At the heart of this site is a glutamate, on a loop between two strands, beside a helix with several hydrophobic side chains. It belongs to our target, an integrase from Gammaproteobacteria, of which we may be seeing just one domain. Our binder is an antibody Fv. Every structure here comes from a model, and every outcome is computed from those structures rather than measured.

Here is the target: MVSLSVNITNAAVISALIRAETLIMFLSAKGVQVKSVSLRHAQPVIRIARHAWCDEIKKQGRARFDHTGNDRFGRFRQGVYLDESGCRVVWSESIH

And here is the starting design: VH: EVQLVQSGAEVKKPGSSVKVSCKASGGTFSKTVISWVRQAPGQGLEWMGGILVNYGVANYAQKFQGRVTITADESTSTAYMELSSLRSEDTAVYYCARSTYKSPNRIESWGQGTLVTVSS VL: NFMLTQPHSVSESPGKTVTISCTRSSGDIDGNYVYWYQQRPGSAPTTVIYRNDERASGVPDRFSGSIDSSSNSASLTISGLKTEDEADYYCQSFDDSLAHPVFGGGTKLTVL

Backbone model:
Amino acid sequence: MVSLSVNITNAAVISALIRAETLIMFLSAKGVQVKSVSLRHAQPVIRIARHAWCDEIKKQGRARFDHTGNDRFGRFRQGVYLDESGCRVVWSESIH
Amino acid sequence: EVQLVQSGAEVKKPGSSVKVSCKASGGTFSKTVISWVRQAPGQGLEWMGGILVNYGVANYAQKFQGRVTITADESTSTAYMELSSLRSEDTAVYYCARSTYKSPNRIESWGQGTLVTVSS
Amino acid sequence: NFMLTQPHSVSESPGKTVTISCTRSSGDIDGNYVYWYQQRPGSAPTTVIYRNDERASGVPDRFSGSIDSSSNSASLTISGLKTEDEADYYCQSFDDSLAHPVFGGGTKLTVL
Repeated sequence: MVSLSVNITNAAVISALIRAETLIMFLSAKGVQVKSVSLRHAQPVIRIARHAWCDEIKKQGRARFDHTGNDRFGRFRQGVYLDESGCRVVWSESIH
Repeated sequence: EVQLVQSGAEVKKPGSSVKVSCKASGGTFSKTVISWVRQAPGQGLEWMGGILVNYGVANYAQKFQGRVTITADESTSTAYMELSSLRSEDTAVYYCARSTYKSPNRIESWGQGTLVTVSS
Repeated sequence: NFMLTQPHSVSESPGKTVTISCTRSSGDIDGNYVYWYQQRPGSAPTTVIYRNDERASGVPDRFSGSIDSSSNSASLTISGLKTEDEADYYCQSFDDSLAHPVFGGGTKLTVL
């Protein structure tokens, strides 16, 4: 008896995509613009535009920062949030 | 509050199969993950697999691949775990657990457990 | 594949503090959240800590969770120990895809 509908070989990737879609719908409801979605080592990475929601994550102490650099407007950094769906949400923001 | 009620204890012979049910009540069943975790006597918790209910997408621990089938019926709000080719080491309490797609490992409720005894 | 290693047992007197460790064998402990479960004899598990350090509803503030990236481990700390804290405690984490949650081996806490 074969278990229905999803090839066992690809079940993990399909699960990851379902979890990413679920998080994107949540972000959309918050008015957050999603720029791109990719899989990194079987983990969804959702790149978003900077938004007030990012400030909420920072206030909760749930944001981490990596990748710093400079542009013509000053220093910038990448904010990173690990969601309980297993997705990472990333954004770029200026440093003052 | 979601409650999970499992089917009753079973005594099985080696080589047979068991199908345990897990009925959810008091909440929605859509967009949920039902996981199955077992515990042999005196031993720790062991994840067997889980299902994304309304997609029917099941994932299994490698140890049980080929012997376990996890399904769900949205119309009755019931999940099932069937384990075949039973051996004495499959004697355990089998739990179902509920979470959501947004937080698959944030377990919101556990079933009461179903003792399955495999003896000759 | 990875393992989560916990001490088999720990014991401590009422009123004291105990820490239960959970060490990840491969991959980074801080790359995915850690959850902690309490199981009393004859009962189903219940969650005490969500996502590293968030207490579940109804869990006393003497329970706390933490992560130590340098030792690649998580810890459950219980201060002001009470006899009702006597239980088995399990940590859980998962691979990067969230496809395969892994439980630690469990720790029996005895309050003497």

Numbering runs sequentially along each chain, not by an antibody scheme. Binder residues always carry VH or VL; the rest are the target's.

That glutamate is Glu84. At the start it forms salt bridges with VH Arg106 and VL Arg51 and a hydrogen bond with VL Tyr35. On the helix, Ile18 rests against VH Leu52, VH Tyr55 and VH Tyr101. We compare each mutant with its parent, the best design so far.

## Mutant 1

We begin with VH Asn59 to Ser and VL Tyr33 to Arg. Predicted engagement of the target is unchanged, so the parent stays. The tyrosine lies against Leu82 and Glu84 and hydrogen-bonds to the Leu82 backbone; arginine only grazes Leu82. New hydrogen bonds elsewhere, to Glu84, Arg62 and Tyr81, may compensate.

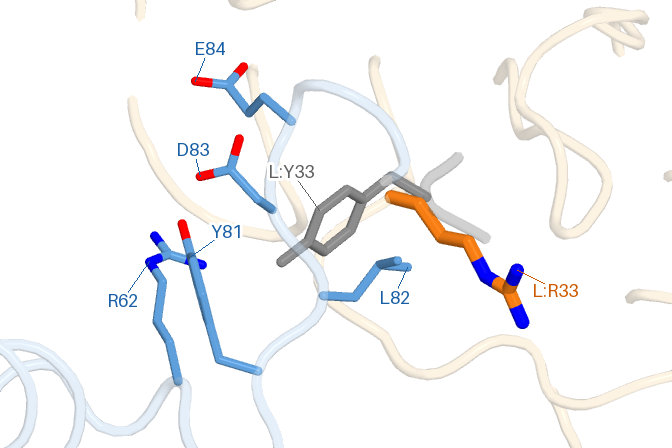
VL Tyr33 (old side chain, gray) to Arg (new, orange), with target Arg62, Leu82 and Glu84 in blue. The close-ups each come from a single predicted structure, whose polar contacts are dashed; only those that persist from model to model count as bonds in the text.

## Mutant 2

Set VH Pro104 to Leu and VL Ala99 to Met against the parent, and predicted binding is a tie. Leucine keeps proline's contacts with Arg19 and Ser85 and adds a backbone hydrogen bond with Glu84. Methionine reaches Arg19 and Gly86. The extra contact brings no evident benefit, and we keep the parent.

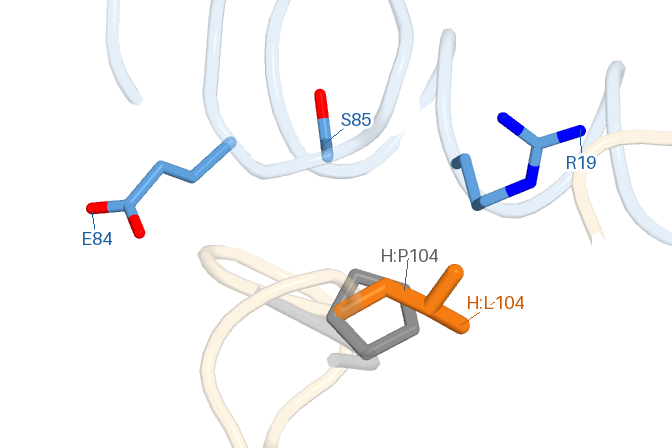
VH Pro104 to Leu, with target Arg19, Glu84 and Ser85.

## Mutant 3

Now take VH Ser103 to Tyr, VH Pro104 to Arg, VL Asp53 to Met and VL Leu98 to Gln. Together they seem not to matter for predicted binding, and none is kept. Neutral methionine gives up the salt bridge to Arg62. Meanwhile the binder shifts and gains backbone hydrogen bonds with Glu84 and Ser3, perhaps an even trade.

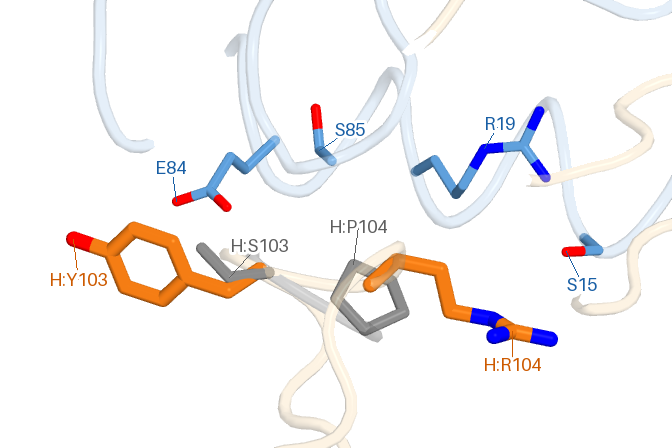
VH Pro104 to Arg and VH Ser103 to Tyr, with target Arg19, Glu84 and Ser85.

## Mutant 4

With VL Tyr33 to Arg and VL Leu98 to Ile, predicted engagement wanes sharply, and the parent stands. The binder cannot be placed reliably, so we have no new contacts to read. Losing tyrosine's hold on Leu82 and Glu84 may contribute, but mutant 1 tolerates the same edit, so the cause remains open.

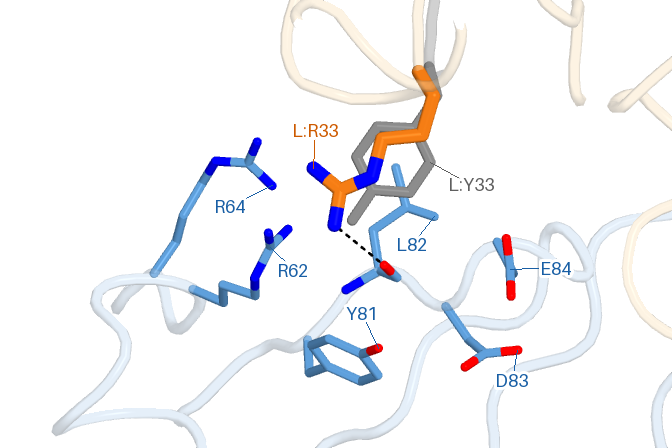
VL Tyr33 to Arg, with target Arg62, Arg64, Leu82 and Glu84.

## Mutant 5

VL Arg51 to Lys and VL Ser97 to Ile draw level with the parent in predicted binding, and are set aside. Lysine still touches Glu84 but loses the salt bridge, and it remains near the like charge of Arg62. Isoleucine settles against His41, which may offset the loss.

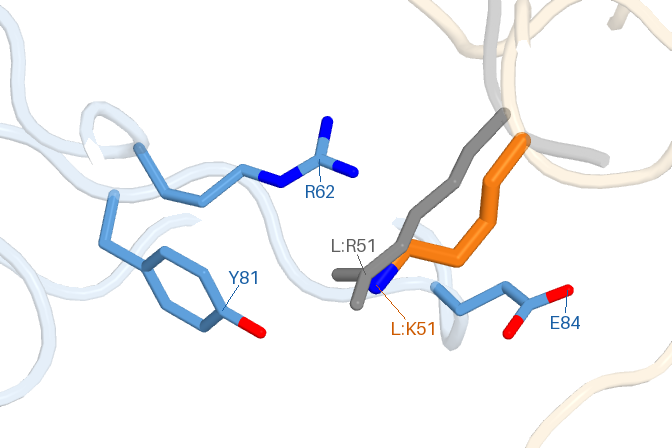
VL Arg51 to Lys, with target Arg62, Tyr81 and Glu84.

## Mutant 6

Next come VH Lys102 to Arg and VH Asn105 to Thr. They seem to help predicted binding, and this mutant becomes the parent. Arginine keeps lysine's contacts, including the Asp83 salt bridge, and also reaches Leu23. Its broad, flat charged group may suit a spot where an acid adjoins hydrophobic residues. Threonine only brushes Glu84, though we cannot separate the two edits. The gain comes even as VL Arg51 loses its salt bridge.

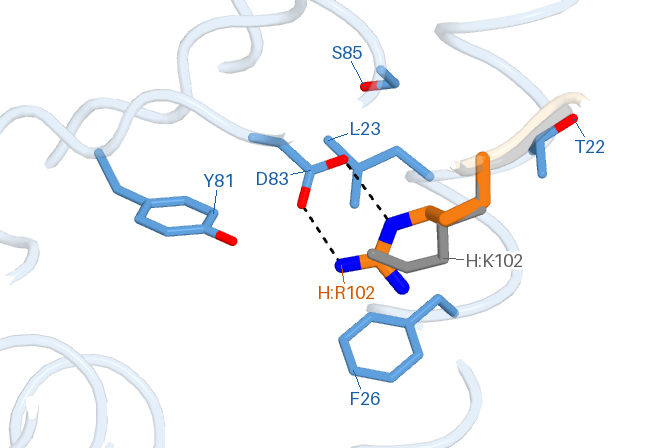
VH Lys102 to Arg, with target Leu23, Phe26 and Asp83.

## Mutant 7

With VH Tyr101 to Leu and VL Asp96 to His, modelled engagement intensifies, and both edits carry forward. Leucine lets go of Thr22 but still covers Ile18. Histidine keeps aspartate's contact with Gln43, adds a hydrogen bond to it and reaches Gly86. Elsewhere, VH Thr105 now bonds to the Glu84 backbone, while VH Arg102 loses Leu23 and its bond with Ser85. The new hydrogen bonds plausibly outweigh the losses.

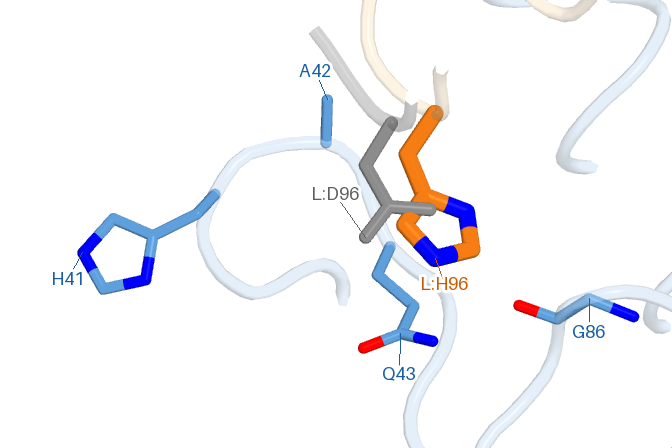
VL Asp96 to His, with target Ala42, Gln43 and Gly86.

## Mutant 8

VH Ala58 to Thr and VH Pro104 to Phe, versus the parent, give a predicted tie, so neither is kept. Threonine, like alanine, hardly meets Ala11. Phenylalanine covers Arg19 and Ser85 as proline does, and adds a backbone bond with Glu84. Replacing proline frees a backbone NH, which may be why such different side chains bring that bond.

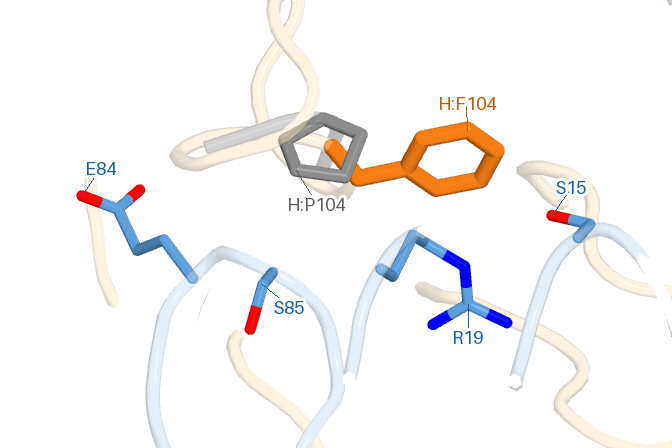
VH Pro104 to Phe, with target Arg19, Glu84 and Ser85.

## Mutant 9

Here we have VH Arg102 to Leu, VL Asp30 to Gly, VL Asn32 to Leu and VL Arg51 to His. They seem to hurt predicted binding badly, and the parent stays. Salt bridges to Asp83 and Arg64 disappear, as does the one to Glu84, which VL Arg51 has regained in the parent. VH Leu102 also falls short of Phe26. Lost charge pairing is a likely cause, though we cannot blame any single edit.

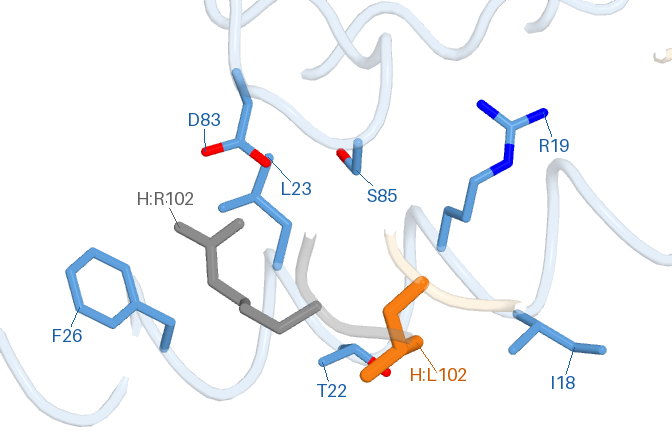
VH Arg102 to Leu, with target Thr22, Phe26 and Asp83.

## Mutant 10

With VH Arg102 to Lys and VH Ser103 to Arg, computed engagement wanes, so we keep the parent. VH Arg103 leans on Glu84 just as serine does. Lysine, however, only skims Thr22, Phe26 and Asp83, without the salt bridge. Read alongside mutant 6, this suggests that arginine's shape matters as well as its charge.

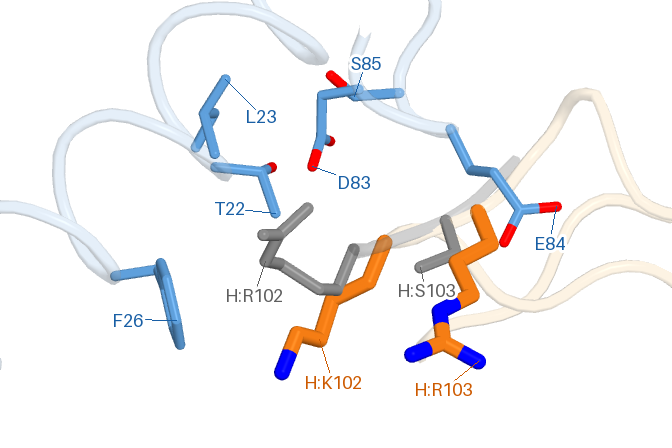
VH Arg102 to Lys and VH Ser103 to Arg, with target Phe26, Asp83 and Glu84.

## Mutant 11

Compare VH Pro104 to Phe, VL Gly31 to Thr, VL His96 to Asn and VL Pro101 to Tyr with the parent. The predicted advantage goes to the mutant, our new parent. VL Asn96 gives up histidine's hydrogen bond but nestles against Ala42 and Gln43. The VL Thr31 backbone and VL Asn32 now bond to Gln43, and the VL Asp30 backbone to Arg88. That network may explain the gain, since VL Tyr101 makes no lasting contact and the phenylalanine also appears in mutant 8's tie.

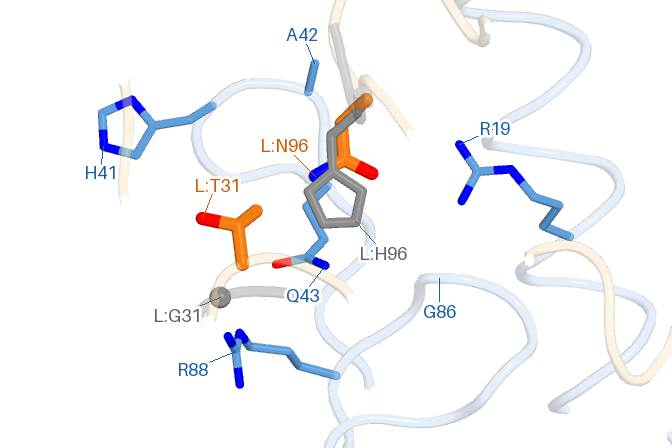
VL His96 to Asn and VL Gly31 to Thr, with target Ala42, Gln43 and Arg88.

## Mutant 12

VH Val57 to Ile and VL Asp30 to Gly seem to make no difference to predicted binding, and the parent remains. Valine sits against Val6 and Ile14, which isoleucine merely grazes, and the backbone bond to Arg88 goes with the aspartate. The contacts don't explain why these losses are tolerated.

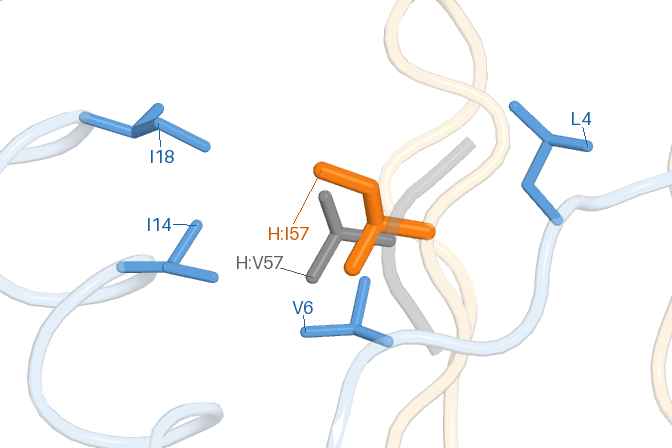
VH Val57 to Ile, with target Val6, Ile14 and Ile18.

## Mutant 13

After VH Phe104 to Ala and VL Asn32 to Ala, predicted engagement persists unchanged, and so does the parent. VH Ala104 loses Ser85 but keeps Arg19 and the backbone bond with Glu84, so the ring looks dispensable. VL Ala32 drops a hydrogen bond to Gln43, suggesting that this bond is not essential either.

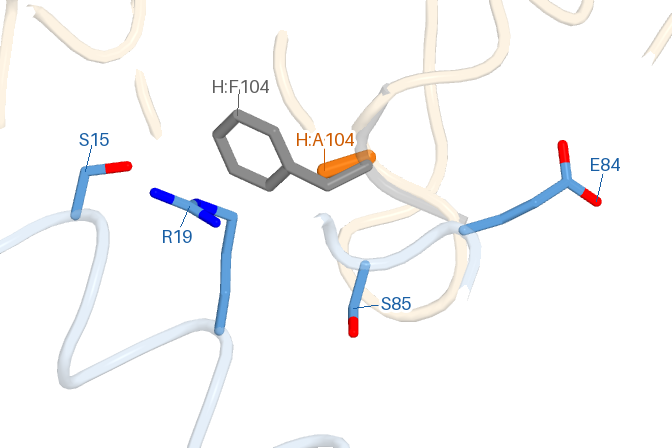
VH Phe104 to Ala, with target Arg19, Glu84 and Ser85.

## Mutant 14

Weigh VL Asn32 to His and VL Arg51 to Tyr against the parent, and the predicted advantage lies with the parent, which we keep. Histidine trades the Gln43 bond for contact with Gly86. Tyrosine still touches Arg62 and Glu84, but loses the backbone bond to the first and the salt bridge to the second. Since mutant 13 tolerates losing that Gln43 bond, suspicion falls on the tyrosine.

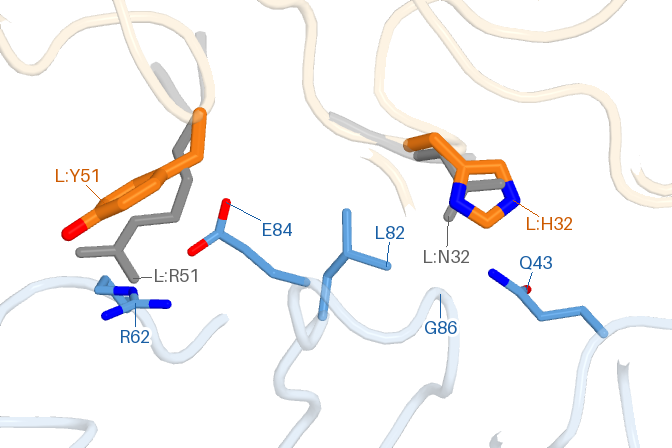
VL Arg51 to Tyr and VL Asn32 to His, with target Gln43, Arg62 and Glu84.

## Mutant 15

VH Phe104 to Leu and VL Asp53 to Gln seem not to matter for computed binding, and the parent stays. Leucine loses Ser85 but holds Arg19 and the Glu84 backbone bond. Arg62 loses its salt bridges from both VL Asp53 and VL Glu54, so those pairs appear to contribute little.

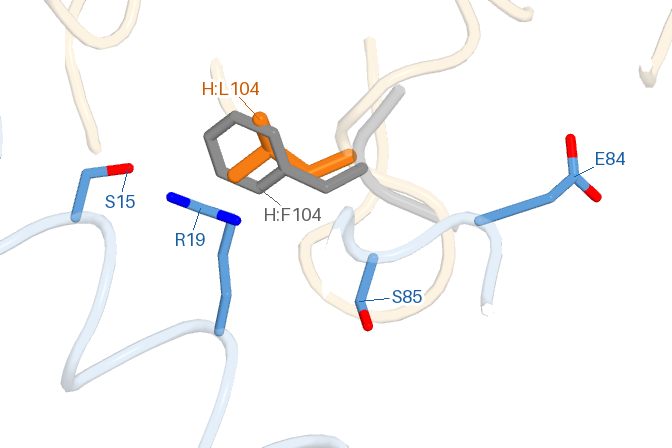
VH Phe104 to Leu, with target Arg19, Glu84 and Ser85.

## What this target wants

Our best design is mutant 11, built on mutants 6 and 7, and it is predicted to bind far better than the start.

Here is its sequence: VH: EVQLVQSGAEVKKPGSSVKVSCKASGGTFSKTVISWVRQAPGQGLEWMGGILVNYGVANYAQKFQGRVTITADESTSTAYMELSSLRSEDTAVYYCARSTLRSFTRIESWGQGTLVTVSS VL: NFMLTQPHSVSESPGKTVTISCTRSSGDIDTNYVYWYQQRPGSAPTTVIYRNDERASGVPDRFSGSIDSSSNSASLTISGLKTEDEADYYCQSFDNSLAHYVFGGGTKLTVL

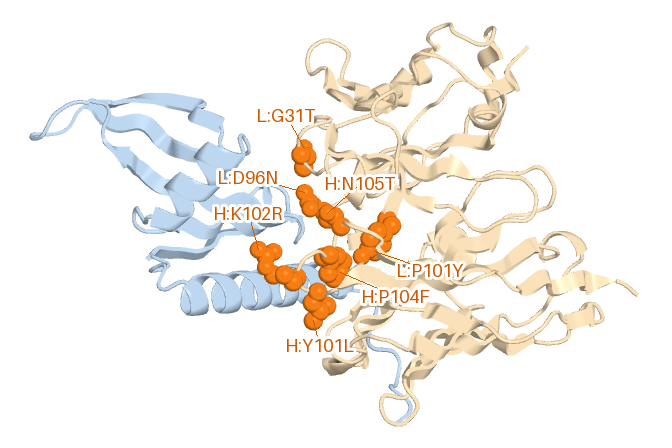
The whole final complex, with the target pale blue, the binder pale orange and side chains that differ from the start as orange spheres.

Because the edits always come in groups, our lessons are inferences. The predictions favor positive charge facing the target's acidic pair: VH Arg102 pairing with Asp83 while lying against Thr22 and Phe26, and VH Arg106 and VL Arg51 meeting Glu84. Around them, VL Tyr33, VL Tyr35 and VH Thr105 supply hydrogen bonds. The favored design also covers Ile18 with the hydrophobic side chains of VH Leu52, VH Tyr55 and VH Leu101, and offers Gln43 small polar partners, VL Thr31 and VL Asn96.

VH position 104 accepts side chains large and small, and VL position 53 can do without its charge. Arginine at VL position 33 is a gamble. Above all, the predictions argue against replacing VH Arg102 with leucine or even lysine, and against putting an uncharged ring in place of VL Arg51.